# Designing a minibinder against the N-acetyltransferase GCN5

The target is a bacterial GCN5 N-acetyltransferase.

Target sequence: MILETNRLLLRPWSETDTADLFSQASHHEVGPAAGWPVHQSVEESREIIKTVLSQPETYALVLKETGQVIGSIGLMLGKQGGLDLPDSEAELGYWLGQGFWGQGLVPEACQAILNYGFNQLDLEKIWCRSFAGNTKSLRVQEKLGFVYQYLLEDVHFPLIDEIRSERVSLLTREEWQSRKEKL

Starting binder: MRLLIVLIIEEPEGKKKRKLEVESDEPLTEEDKEFIEDLEELAEEFYETLDISVFKKLKEKHPEKPNVPRVYQDPQGRGKRYVIFVEIKD

Here is the predicted structure of the unmutated complex.
Amino acid sequence: MILETNRLLLRPWSETDTADLFSQASHHEVGPAAGWPVHQSVEESREIIKTVLSQPETYALVLKETGQVIGSIGLMLGKQGGLDLPDSEAELGYWLGQGFWGQGLVPEACQAILNYGFNQLDLEKIWCRSFAGNTKSLRVQEKLGFVYQYLLEDVHFPLIDEIRSERVSLLTREEWQSRKEKL
Amino acid sequence: MRLLIVLIIEEPEGKKKRKLEVESDEPLTEEDKEFIEDLEELAEEFYETLDISVFKKLKEKHPEKPNVPRVYQDPQGRGKRYVIFVEIKD
Repeated sequence: MILETNRLLLRPWSETDTADLFSQASHHEVGPAAGWPVHQSVEESREIIKTVLSQPETYALVLKETGQVIGSIGLMLGKQGGLDLPDSEAELGYWLGQGFWGQGLVPEACQAILNYGFNQLDLEKIWCRSFAGNTKSLRVQEKLGFVYQYLLEDVHFPLIDEIRSERVSLLTREEWQSRKEKL
Repeated sequence: MRLLIVLIIEEPEGKKKRKLEVESDEPLTEEDKEFIEDLEELAEEFYETLDISVFKKLKEKHPEKPNVPRVYQDPQGRGKRYVIFVEIKD
């Protein structure tokens, strides 16, 4: 599926994206902020495209002005995520290259994929998790209409060997439609 | 790159599945085969315990292989699918 916003194209990842992925994922802050390790080689990035970013409903964030891939966004449907959800529900996740933070690109991408998830995938609920101390992510979720549900304490993130707490938030189809009507 | 190993462990329908891909620019040595077997055993231990430190045993047993296994989850980093990646360079 291909989705479009003012500044972004959301499309499936391709192995031709390897150089752009490595340029973003080799930055020391990008992966660890999202719970995954810094990429150490171009070959590592290529394999991650083939094996991880190739999963269903996983999209490259392409900056239309330059054609550059600058991040990823996706929906983990049902039991694909860590929350063991029914098939009518999904978990939203994303990351953005450090140089593109603070420009409203994540909320813009989220708006498109949430609309797709509720209206074309016919999802009833979309969940999102963020590290408890990640105030930028929490602000984005609030602006999109996500409502805090509960805290997961002392979650082990084995890929970076850290223990972090996560806030779990929910956006229902009904809440999404209500917010769209007010905009 | 001399040897690339990608091991995927997942339970897409409640049944654990494993997939191993190996790329090499030369035929595998017996030492390479022992390394891959040990990696598969430790990956299973990791999957059951979620303790990434189990891979330290691999470095101890095969000290001449310079890379430590890298572990990834599905795109959101929170799913039940793990990709274990090892690249051995010349």

All structures and binding outcomes here are computed predictions, not laboratory measurements.

## Trial 1: I8L/R70L

Binder I8 rests on target T51. Binder R70 touches target P37 and Q40, hydrogen-bonds to the V38 backbone and forms a salt bridge with E44. Is I8L/R70L expected to keep, gain or lose binding?

It is likely to lose binding relative to the start, and no reliable pose emerges. Leucine cannot make arginine's polar bonds, but either change could be responsible.

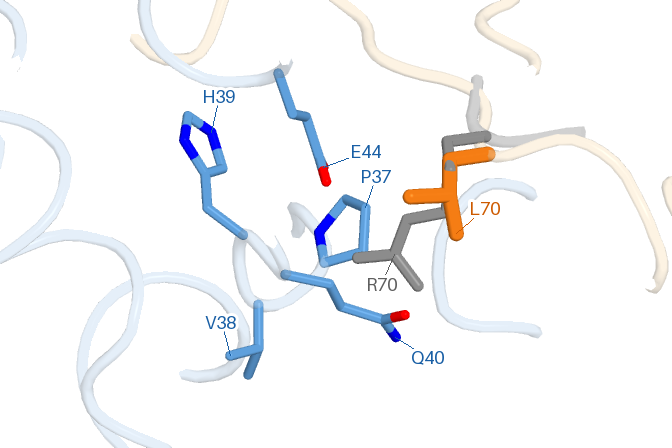
R70L near target P37, V38, Q40 and E44, with the old side chain gray, the new one orange and target residues blue. In every panel, a dashed line is a polar contact in that particular model; the text follows the consensus of the predictions, so the two can differ.

## Trial 2: F46V/R81T

Binder F46, in the first helix, meets target P158. Loop residue R81 touches target Q55 and hydrogen-bonds to the T51 backbone. Is F46V/R81T positive, negative or null for predicted affinity?

Negative, most likely, with the binder's placement uncertain. Both shorter side chains may fall short of their partners.

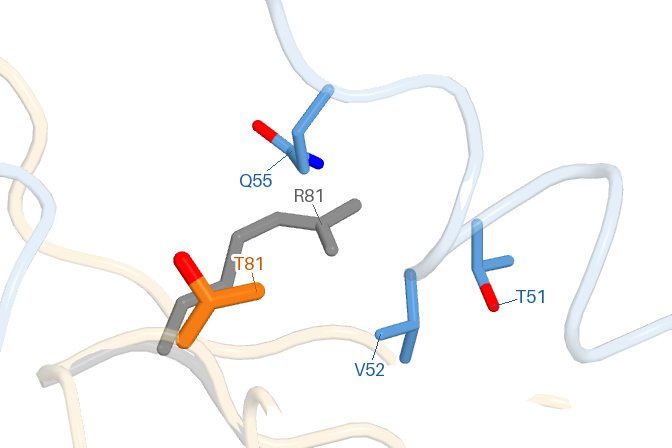
R81T beside target T51, V52 and Q55.

## Trial 3: R78E

The binder's loop residue R78 forms a salt bridge with target E166 while lying against the like-charged R129. How does R78E alter recognition?

Predicted recognition worsens, and no convincing pose is found. Glutamate might suit target R129, but repulsion from E166 and nearby E91 probably outweighs that.

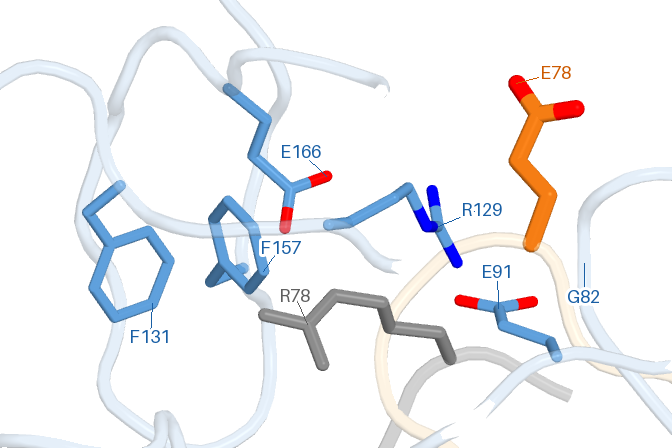
R78E laid onto the earlier design's pose, near target E91, R129 and E166.

## Trial 4: P75A/Q76F

In the same binder loop, P75 touches target V52, L53, Q55 and T58, while Q76 touches target M76 and G93. What follows from P75A/Q76F for target engagement?

Much stronger engagement is predicted, and this design replaces the start as the current lead. Binder A75 touches target M76, and F76 nestles among target S72, I73, G74, M76, G93, Y94 and W95. The ring plausibly fills a hollow over the target's strands, where glycines leave room, though removing proline may also help.

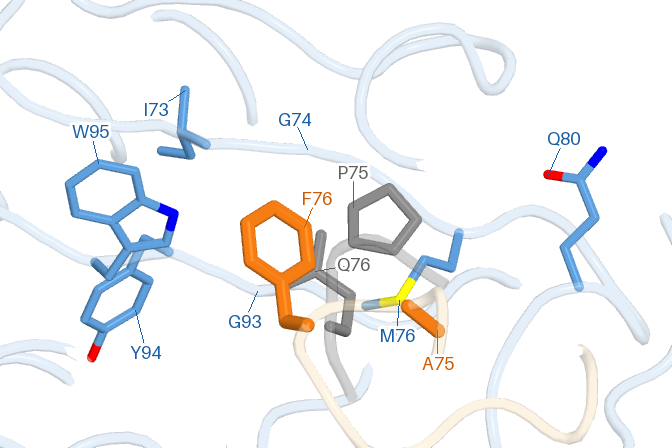
P75A/Q76F with target I73, G74, M76, G93, Y94 and W95.

## Trial 5: Y72N/F76E

Binder Y72, on the third strand, touches target P37, E44 and I48 and hydrogen-bonds to E44. Binder F76 occupies the hollow. Should Y72N/F76E keep, gain or lose binding?

It is likely to lose a great deal, with no dependable pose. Two aromatic rings disappear together, and burying a charge in the hollow would probably be costly.

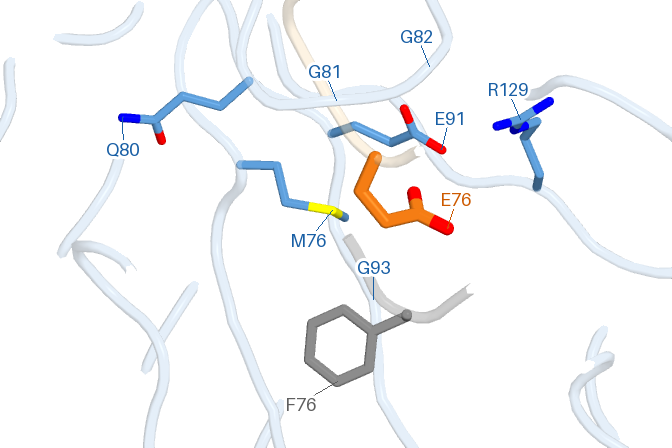
F76E laid onto the earlier design's pose, near target M76, E91 and G93.

## Trial 6: F76T

Here only binder F76, lying against target G74, G93 and W95, changes. How would you rate F76T for affinity?

Strongly negative, by prediction. T76 merely grazes target G81, and binder L50 and R78 lose contacts with target P158 and A34, respectively. Threonine seems too small for the hollow, which points to the ring as an anchor.

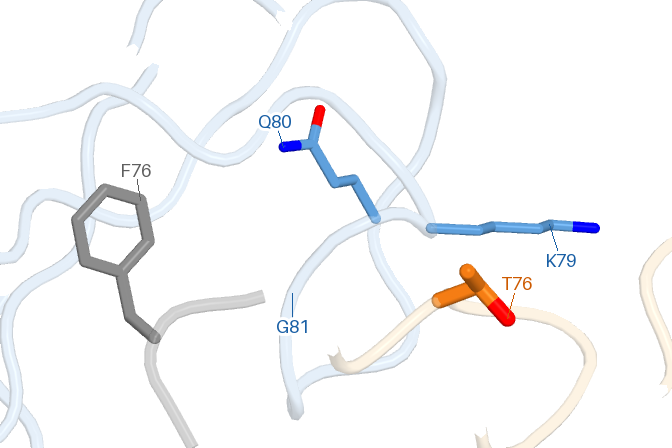
F76T near target K79, Q80 and G81, with the old binder laid onto the new pose.

## Trial 7: R70Y/F85Q

Binder R70 bonds to target V38 and E44, while F85, on the fourth strand, lies against target E44 and E47. What does R70Y/F85Q do to recognition?

Recognition worsens in the model. Y70 finds no lasting partner, Q85 keeps only target E47, and binder Y72 loses its hydrogen bond to target E44. A looser hold on this target helix may explain the decline.

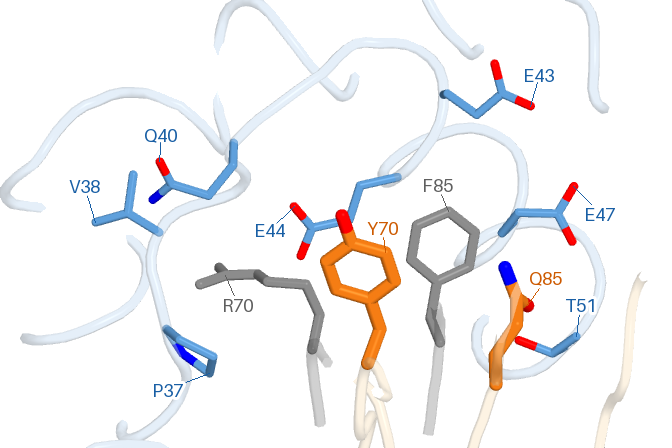
R70Y/F85Q with target V38, Q40, E44 and E47.

## Trial 8: F76W

Binder F76 spans the hollow from target S72 to W95. What consequence do you predict for F76W?

Probably weaker engagement. W76 still touches target S72, M76, G93 and W95, but misses I73, G74 and Y94. The larger ring apparently sits less snugly, so aromatic character alone is not enough.

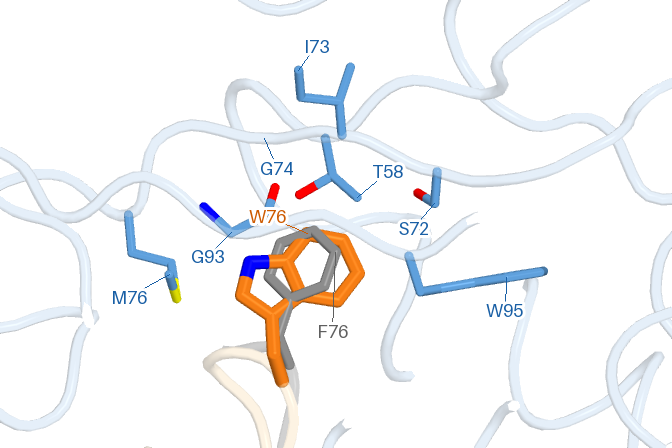
F76W among target S72, G74, M76, G93 and W95.

## Trial 9: R70Y

Binder R70, with its hydrogen bond to target V38 and salt bridge to E44, now changes alone. Is R70Y expected to keep, gain or lose binding?

It is likely to keep it, and the current lead stays. Y70 lies against target Q40 and E44, perhaps compensating for the lost bonds. This implicates F85Q in trial 7, alone or in combination.

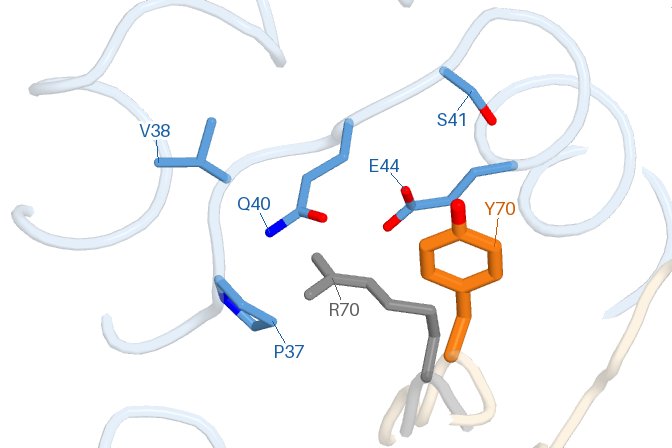
R70Y beside target V38, Q40 and E44.

## Trial 10: D74N

The binder's loop residue D74 only brushes target V52, Q55 and Q80. Is D74N positive, negative or null for affinity?

Positive, the model suggests, and it joins the current lead. N74 touches target M76 and hydrogen-bonds to the Q80 backbone. Binder A75 gains a backbone hydrogen bond to target W95, while R78 trades target A34 and F157 for M76 and G81. Unlike aspartate, asparagine can donate a hydrogen bond, which may settle the loop.

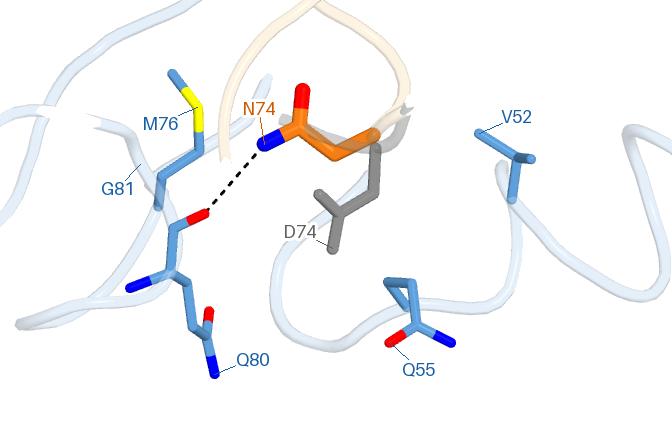
D74N near target M76, Q80 and G81.

## Trial 11: R70K/F76S

Binder R70 holds target V38, Q40 and E44, and F76 fills the hollow, now also reaching target T58. How does R70K/F76S affect recognition?

Predicted recognition worsens sharply. K70 preserves arginine's bonds and adds one to target Q40, but S76 only skims target A34, W36, M76 and G93. Given F76T, the emptied hollow is the likelier cause.

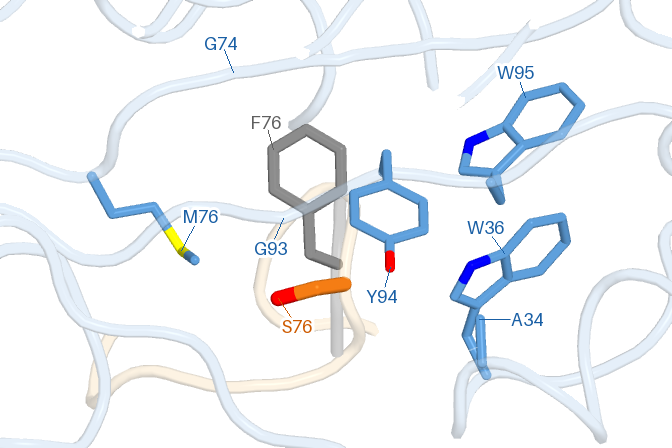
F76S near target W36, M76, G93 and W95.

## Trial 12: L50I

Binder L50, in a loop, lightly touches target H156 and P158. What should L50I mean for engagement?

Probably no change in predicted engagement, so L50 stays. I50 sits more firmly on target P158, but the two similar hydrophobic side chains seem to serve equally well.

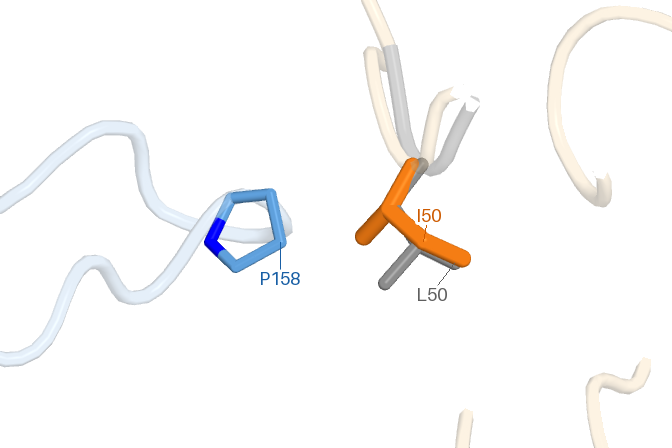
L50I beside target P158.

## Trial 13: R70Y/R78Q

Binder R70 forms a salt bridge with target E44, and R78 now forms them with target E91 and E166. Is R70Y/R78Q likely to keep, gain or lose binding?

A large loss is predicted. Y70 touches target Q40 and E44, while Q78 hydrogen-bonds to target R129 but has neither salt bridge. Binder A75 also loses its bond to target W95. Since R70Y alone was tolerated in an earlier design, the missing charge at 78 is the main suspect.

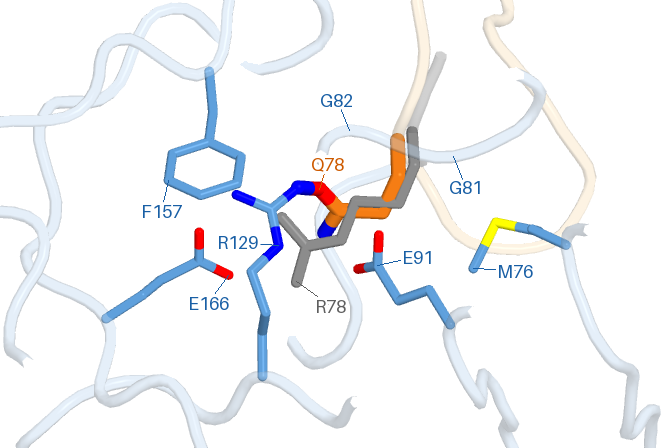
R78Q near target E91, R129 and E166.

## Trial 14: L4I/E34K

Binder L4, on the first strand, touches target E47. Binder E34, in the first helix, has no lasting target contact. How does L4I/E34K rate for affinity?

Positive in the prediction, and both changes enter the current lead. I4 reaches target E43 as well as E47, while K34 stays clear. Binder Y72 gives up packing on target E44 but gains W36, V52 and a hydrogen bond to H39. Branched isoleucine suits a strand and may adjust the sheet's fit, though this pair cannot assign the credit.

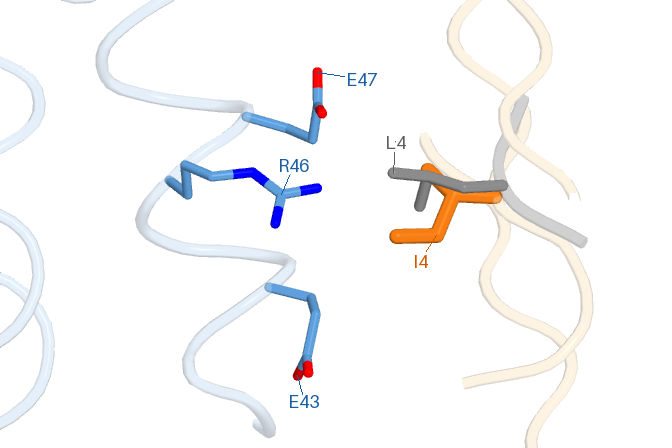
L4I beside target E43, R46 and E47.

## Trial 15: I4L

Binder I4 touches target E43 and E47, and this change restores leucine while keeping K34. How does I4L alter recognition?

Modelled recognition worsens, so I4 stays. L4 touches only target E47, and binder Y72 loses its new contacts. That reversal supports isoleucine as a contributor to the previous gain, while the role of K34 remains unknown.

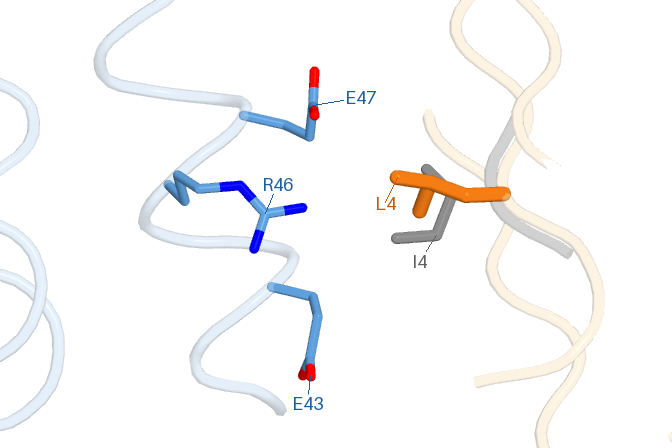
I4L beside target E43, R46 and E47.

## The final design

The best design comes from trial 14 and carries L4I/E34K/D74N/P75A/Q76F. Its interface is confidently modelled, with predicted binding far better than the start's.

Final binder: MRLIIVLIIEEPEGKKKRKLEVESDEPLTEEDKKFIEDLEELAEEFYETLDISVFKKLKEKHPEKPNVPRVYQNAFGRGKRYVIFVEIKD

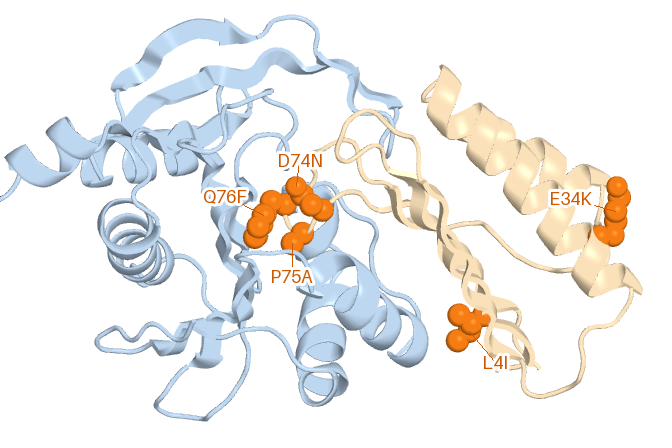
The whole final complex, with the target pale blue, the binder pale orange and side chains that differ from the start as orange spheres.

## What this target wants

The predictions favor phenylalanine at binder position 76, in the hollow around target G74, G93 and W95. Tryptophan does worse, and every variant with a small or acidic residue there does far worse. In the same loop, they favor asparagine at 74 to bond with the target's backbone, and arginine at 78 facing target E91 and E166. Alanine at 75 accompanies the largest gain but is never tested alone.

Along the target helix spanning E43 to V52, the predictions favor isoleucine over leucine at binder position 4 and, less certainly, retaining the rings of Y72 and F85. Binder position 70 tolerates arginine or tyrosine, and 50 leucine or isoleucine. Above all, the predictions favor keeping the hollow filled and avoiding the removal or reversal of the positive charge at binder position 78.